The starting design was a 94-residue minibinder that sat against its target, a DUF309 domain-containing protein from Rhodobacterales, mainly through its third and fourth helices.

Target sequence: MTQADWFIPAQAYVPGRTARPPEGLFDPIRASAQPGMTPADLAHSDAFRHGLFYLERGFYWEAHEVLEPVWMVLPEGSAERRFVQALIQTANGQLKLRMDRPKAALRLCAIVRELLPEARGVQIMTFGADRVHAMIDSIEVIARCEL

Starting binder: MYFLDIFKYLLYNFADDNFAKLAEKLKKFLDFLEEQVDDEDKEEVENAKRRFDKKIKFLGHLTKDIVYFIASSFDFDFDIDDEELEKIAKKAKQ

The two are predicted to dock like this:
Amino acid sequence: MTQADWFIPAQAYVPGRTARPPEGLFDPIRASAQPGMTPADLAHSDAFRHGLFYLERGFYWEAHEVLEPVWMVLPEGSAERRFVQALIQTANGQLKLRMDRPKAALRLCAIVRELLPEARGVQIMTFGADRVHAMIDSIEVIARCEL
Amino acid sequence: MYFLDIFKYLLYNFADDNFAKLAEKLKKFLDFLEEQVDDEDKEEVENAKRRFDKKIKFLGHLTKDIVYFIASSFDFDFDIDDEELEKIAKKAKQ
């Protein structure tokens, strides 16, 4: 309806280290992804837009929360579903670094590499796959230093 | 042993199960895992159980890709030996 009503959480949630968000806090955003929406529709949804915003701003658990319904309604076997899963697991990899779990972060990066398209320079749902590669390259560097 | 390795072991042991039985055994595994982790990790397991329940309720089915995603979504590093893995598998079969 209007220009960006950015929902910015008070703090990034790190399980076991910060306060858990209230149940339902993200429900309005999550509800913007509904069955029957095309991948193009979903790319413009509040759920997907916030997922990318949270991933870029360091709200990794929250990125997972809002991207999950996008993943659930995307067609099985689609490149878009694989890509949204890759975004979610990238967020989880970053979260594992915050939880001091570098081995788990490395395993998640390997999973992301298997999910990403083999071709470089492609965009899926308006987001560059190379940007995801750069994110997991960074996770891997940090995780290896912390082993 | 990573959660994904434990999951692969359980999948091997439950290869003949239908969707409902597999989902129930995965729920039992998550319950058992919650008992095994330190208090610091219980919160993450609770989050994983919540996400598992939401996916199962929404999707109404399981495929290998869905189960793999669920298992990998709350992957974190535990130190579980073969004896503990067998205990987990036996509990999940019940």

Helix 3 ran along a charged stretch of the target, forming salt bridges with R20, E23, E65, E68, K96 and R101. The binder's F58, L59 and F69 covered a more hydrophobic area around target W71, while its loop residue D75 paired with target R107.

All structures and changes in binding described here were computed, and none was checked by experiment. Each mutant was built on and compared with the reference, meaning the best design up to that point.

## Mutant 1: L4F+R50Q+R51G+F58M

In the binder, L4 grazed target I111, R50 paired with target E23 and E65, R51 engaged target W61, H64 and E65, and F58 rested on target P35, M72 and V73. Replacing all four was predicted to be strongly deleterious, and no reliable bound arrangement emerged. Losing two arginines and an aromatic ring may have removed too much support, though no single replacement could be blamed.

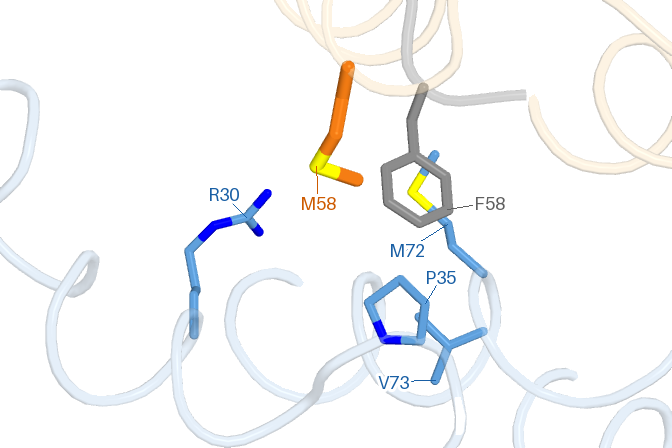
F58M, with the old side chain in gray, the new one in orange, and target R30, P35, M72 and V73 in blue. Each close-up shows one of several predicted models, with close polar atoms joined by dashes; the text goes by what most predictions agree on, which may be fewer bonds.

## Mutant 2: E43L+K54N+F58G+S72R

Binder E43 had touched target Y13, P15 and G16, and K54 had paired with target E23. F58 covered the patch around target M72, and S72 hydrogen-bonded to target Q89. The prediction for this set was severely deleterious. The binder could not be placed with confidence, plausibly because several separate footholds changed at once.

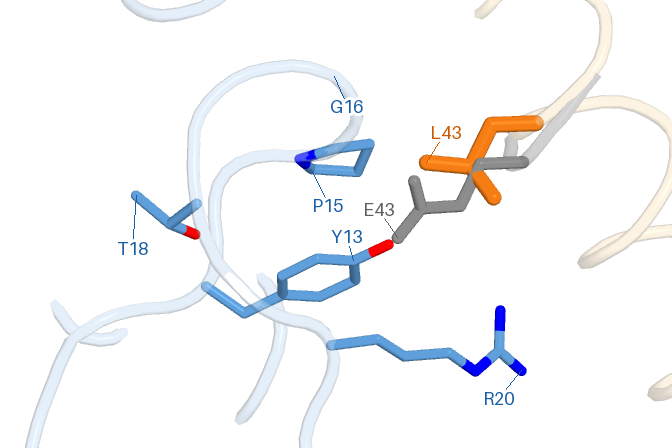
E43L beside target Y13, P15, G16, T18 and R20.

## Mutant 3: S73Y

S73, on binder helix 4, lay in light contact with target H64, Q89 and N92. This one replacement was predicted to be highly deleterious, leaving no trustworthy complex. A tyrosine ring probably needed more room than the site offered.

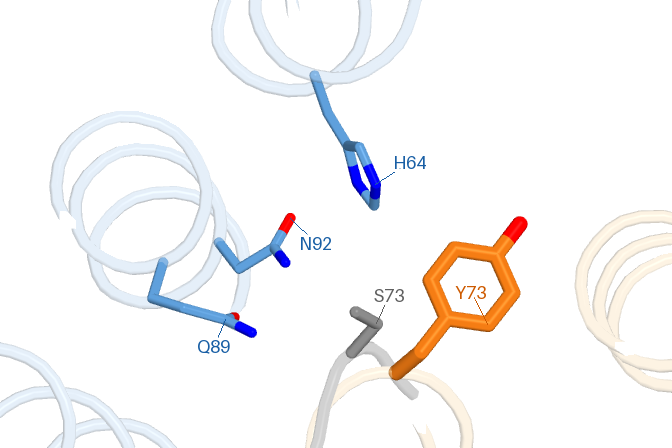
S73Y among target H64, Q89 and N92.

## Mutant 4: D75Y

The binder's D75 leaned on target R107 and formed a salt bridge with it. Tyrosine here was predicted to be strongly deleterious. It made a backbone hydrogen bond to target K96, but the bridge vanished, as did a distant one between binder R50 and target E23. This basic part of the target seemed to prefer a negative partner.

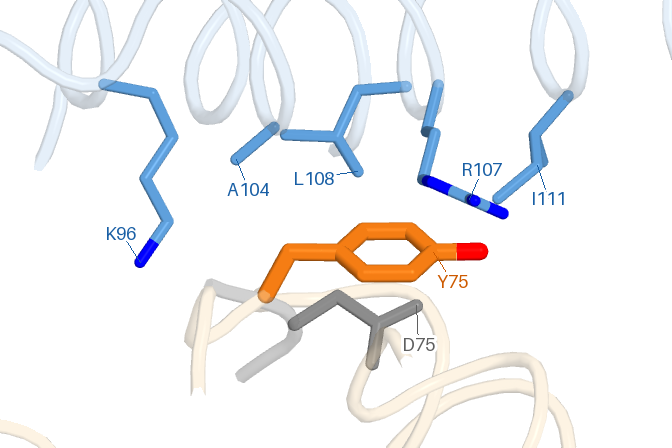
D75Y with target K96, A104, R107, L108 and I111.

## Mutant 5: D75E

The same aspartate, partner to target R107, was lengthened by one carbon. The predicted effect was neutral, and the reference kept D75. Glutamate preserved the salt bridge, touched target L108 and made a backbone hydrogen bond to target K96. Set beside the tyrosine result, this suggested that charge mattered more than exact reach.

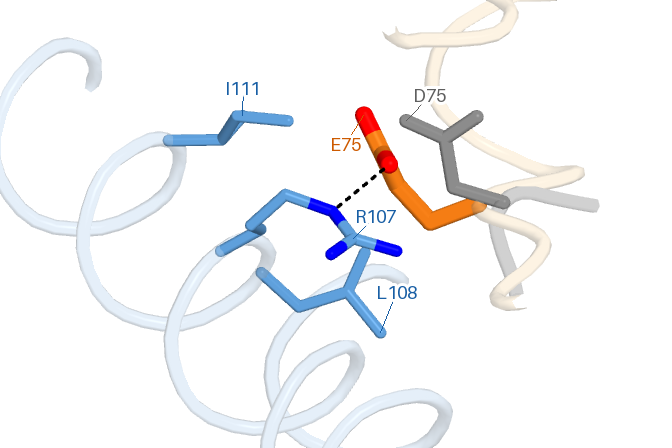
D75E near target R107, L108 and I111.

## Mutant 6: Y68S

Y68 on binder helix 4 lay against target I111. Trimming it to serine was predicted to be neutral, so the starting design remained the reference. Serine found no lasting contact, while binder D77 picked up a salt bridge to target R107. Either the ring contributed little or the new bridge offset its loss.

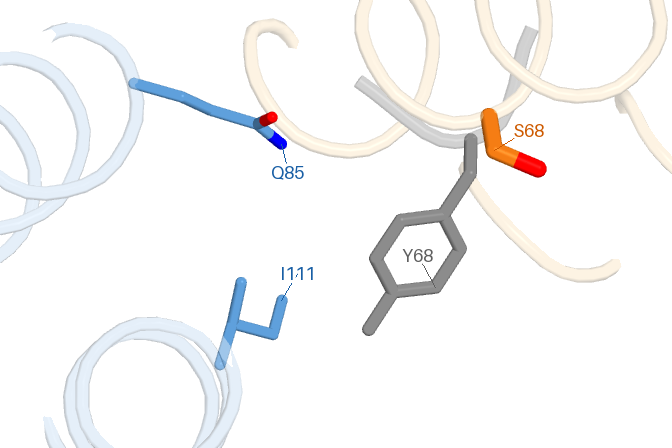
Y68S with target Q85 and I111.

## Mutant 7: N47D

N47, on binder helix 3, hydrogen-bonded to target Y13 and R20. Its replacement with aspartate was predicted to be beneficial, and this mutant became the reference. D47 formed a salt bridge with target R20 and a hydrogen bond with target W61, nestling against both. Binder S73 gained a hydrogen bond to target N92, although binder R51 let go of W61. The likely advantage was a negative charge beside an arginine, added with almost no change in size.

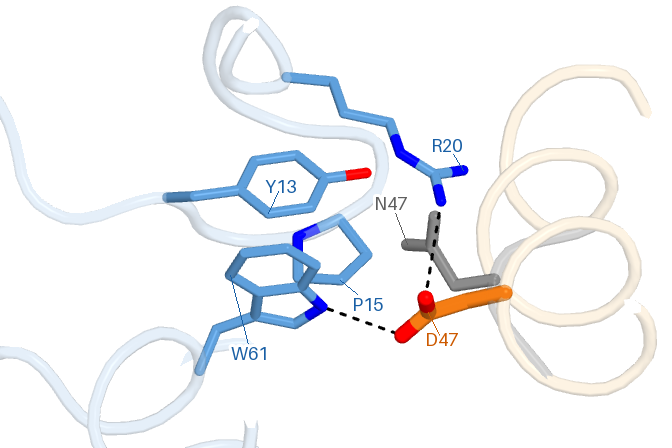
N47D alongside target Y13, P15, R20 and W61.

## Mutant 8: E46K+R51S+K54R+D77E

In the new reference, binder R51 paired with target E65 and E68, and binder K54 with target E23 and E65. Both lay near the target's positive R30. Binder E46 only brushed target R20, and D77 had no stable partner.

Together the replacements were predicted to be beneficial, and all four were carried forward. R54 now bridged target E65 and E68, S51 just reached E68, and K46 and E77 made no steady contact. Binder E43 also gained a salt bridge to target R20. Perhaps one arginine served both acids with less positive charge crowding R30, but the replacements were not tested separately.

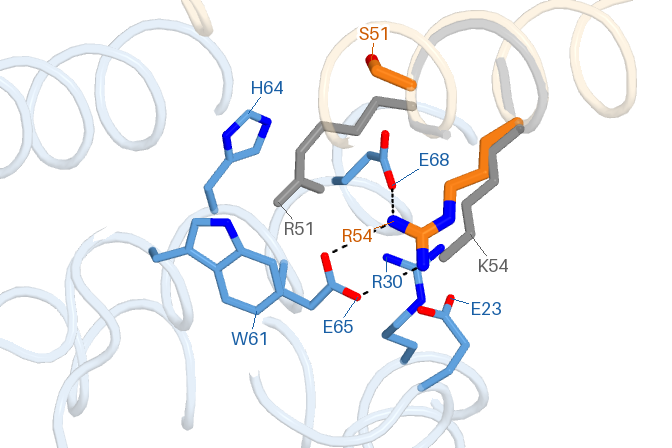
K54R and R51S facing target E23, R30, W61, H64, E65 and E68.

## Mutant 9: L4R

L4, on binder helix 1, now rested against target R107. Arginine in its place was predicted to be deleterious. It put one positive charge beside another, making repulsion a reasonable explanation, and nearby binder Y2 lost its contact with target K103.

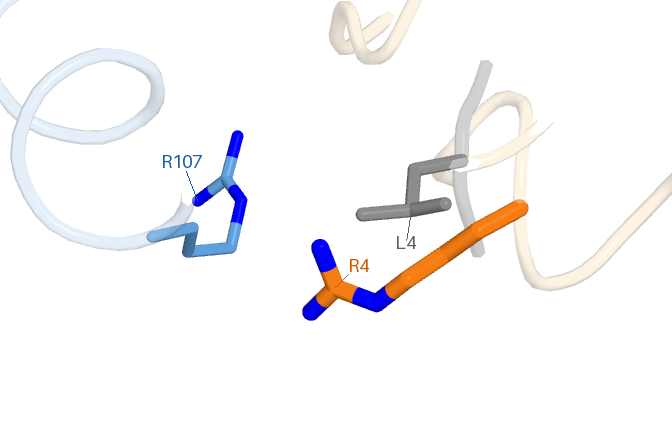
L4R next to target R107.

## Mutant 10: D47G

This replacement removed the binder side chain that engaged target R20 and W61. The change came out as deleterious in the prediction. Glycine held neither partner, supporting the idea that the aspartate's contacts were useful, and its flexibility may also have weakened helix 3.

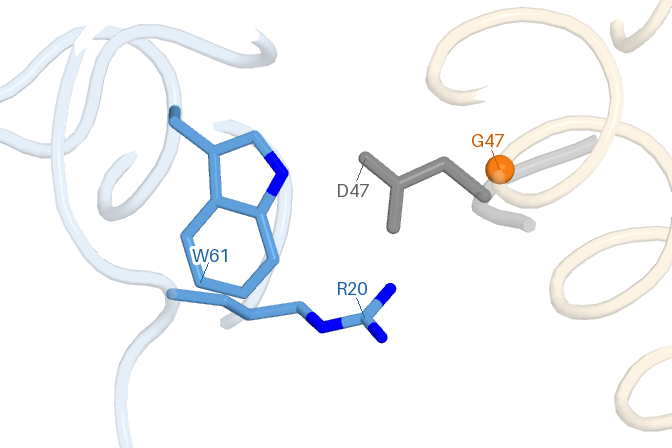
D47G with target R20 and W61.

## Mutant 11: L4N+F58L+S73A+F74Y

Binder L4 touched target R107, F58 covered target P35, M72 and V73, and F74 lay on target H64. Binder S73 hydrogen-bonded to target Q89 and N92, with a backbone bond to K96. The combination was predicted to be strongly deleterious. N4 lost contact, L58 reached only M72, and A73 gave up the hydrogen bonds, while Y74 stayed on H64. Reduced packing and the missing serine hydroxyl could both have contributed.

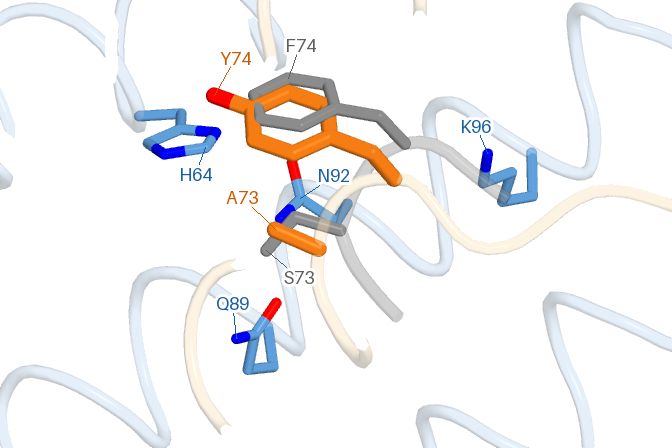
S73A and F74Y near target H64, Q89, N92 and K96.

## Mutant 12: E40V

E40, early in binder helix 3, sat against target G16 and paired with target R17 and R101. Valine was predicted to be neutral and was not adopted. It kept the G16 contact without either salt bridge. Those bridges may have been worth little, as is common when water competes for charged groups.

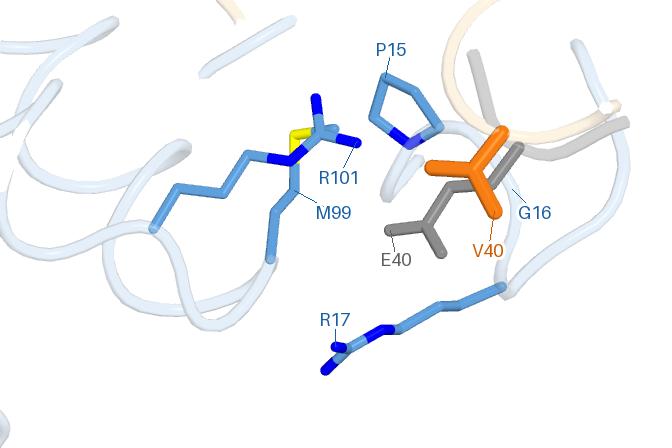
E40V beside target P15, G16, R17, M99 and R101.

## Mutant 13: E44V

One helical turn along, binder E44 bridged target K96 and R101 and lay against M99. Here valine was predicted to be severely deleterious. Of those contacts only M99 survived, and the binder shifted, bringing its D47 onto target Y13 and P15 while its E43 lost a hydrogen bond to Y13. The acid at 44 probably helped hold helix 3 in position.

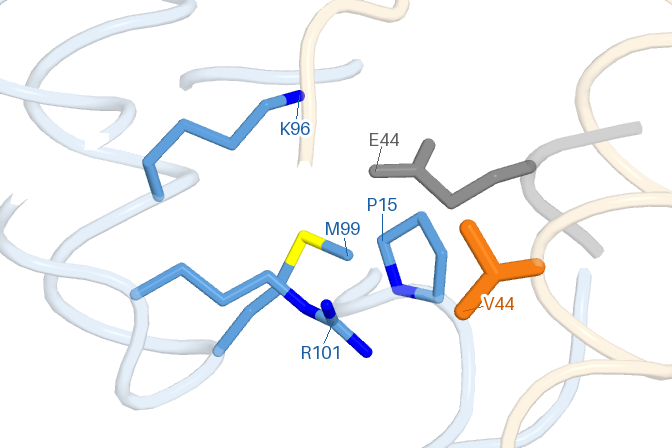
E44V with target P15, K96, M99 and R101.

## Mutant 14: Y2F+L4G+F69M+D75E

Binder Y2, L4 and D75 all met target R107, with Y2 also touching target K103. Binder F69 fitted against target W71, Q85, I88 and Q89. The four replacements had a deleterious predicted effect. F2 added target A104 and E75 kept the salt bridge, but G4 lost contact and M69 no longer reached Q89. Since D75E alone had looked neutral in an earlier reference, the cause more likely lay among the other three.

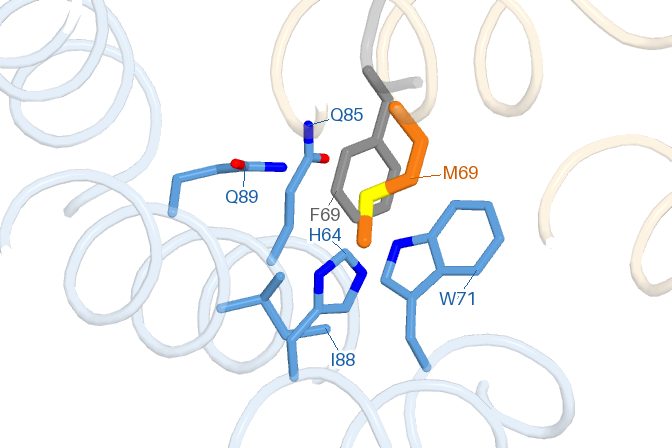
F69M amid target H64, W71, Q85, I88 and Q89.

## Mutant 15: D65E

D65 on binder helix 4 had no persistent contact with the target. Extending it to glutamate was predicted to be beneficial, and the replacement joined the reference. The new side chain found no steady partner either, and binder Y2 slipped off target R107. The contacts did not explain the gain.

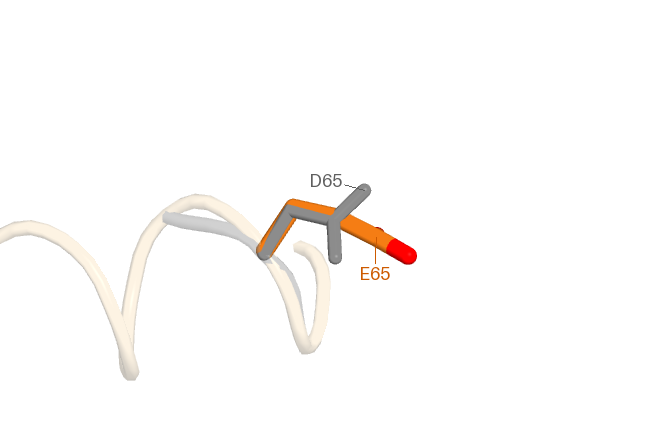
D65E on the binder, with no target residue near enough to show.

## Mutant 16: K55F

Binder K55, on helix 3, paired with target E68 while lying against target W71. Phenylalanine was predicted to be highly deleterious, and no dependable binding position was found. Lysine likely suited the spot by offering both a charged tip for the acid and a flexible hydrocarbon stem for the tryptophan.

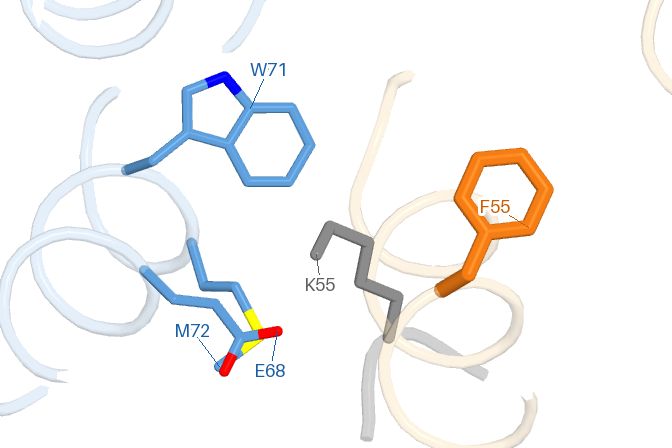
K55F laid onto the earlier design's pose, with target E68, W71 and M72.

## Mutant 17: E44S

Binder E44, still engaging target K96, R101 and M99, was exchanged for a small polar residue. Serine was predicted to be deleterious. It merely skimmed M99 and formed neither salt bridge, and binder S73 lost its hydrogen bond to target N92. With both valine and serine falling short, the missing carboxylate was the simplest shared explanation.

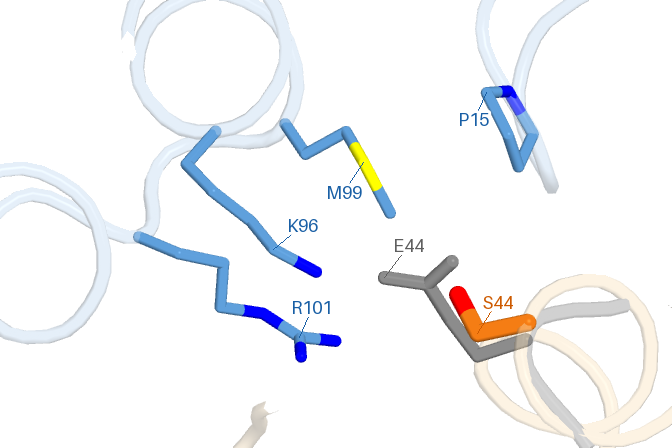
E44S near target P15, K96, M99 and R101.

## The best design and what the target favored

Mutant 15 was the best design overall, carrying E46K+N47D+R51S+K54R+D65E+D77E. It was predicted to be far better than the start, and its interface was modelled with confidence.

Final binder: MYFLDIFKYLLYNFADDNFAKLAEKLKKFLDFLEEQVDDEDKEEVKDAKRSFDRKIKFLGHLTKEIVYFIASSFDFEFDIDDEELEKIAKKAKQ

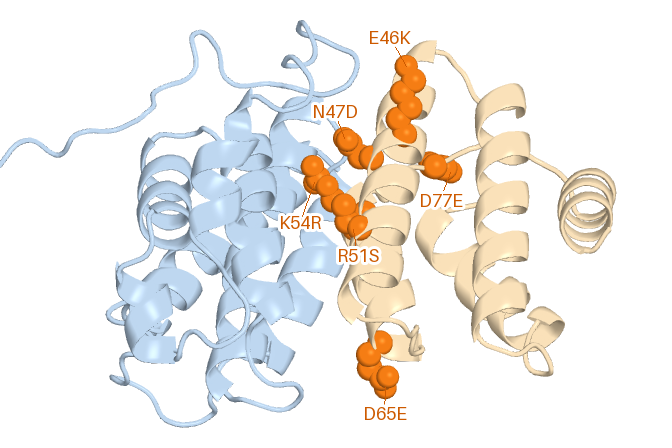
The whole final complex, with the target in pale blue, the binder in pale orange, and side chains that differ from the start as orange spheres.

The predictions favored a helix 3 whose charges complemented the target's: an acid at binder position 44 for target K96 and R101, aspartate at 47 for target R20 and W61, and lysine at 55 for target E68 and W71. Binder arginines at 50 and 54 served the target's acidic E23, E65 and E68, though their individual worth was not isolated.

Elsewhere, the predictions favored a small hydrogen-bonding serine at binder position 73 for target Q89 and N92, and either acid at 75 for target R107. Phenylalanines at binder positions 58 and 69 touched more target residues than leucine and methionine did, but that evidence came only from combined replacements. Binder positions 40 and 68 tolerated the changes tried, and glutamate was preferred at 65 for no visible reason.

The changes to avoid, by these predictions, were a bulky ring at binder position 73, a positive charge at 4 beside target R107, and loss of the matching charge at binder positions 44, 47, 55 or 75.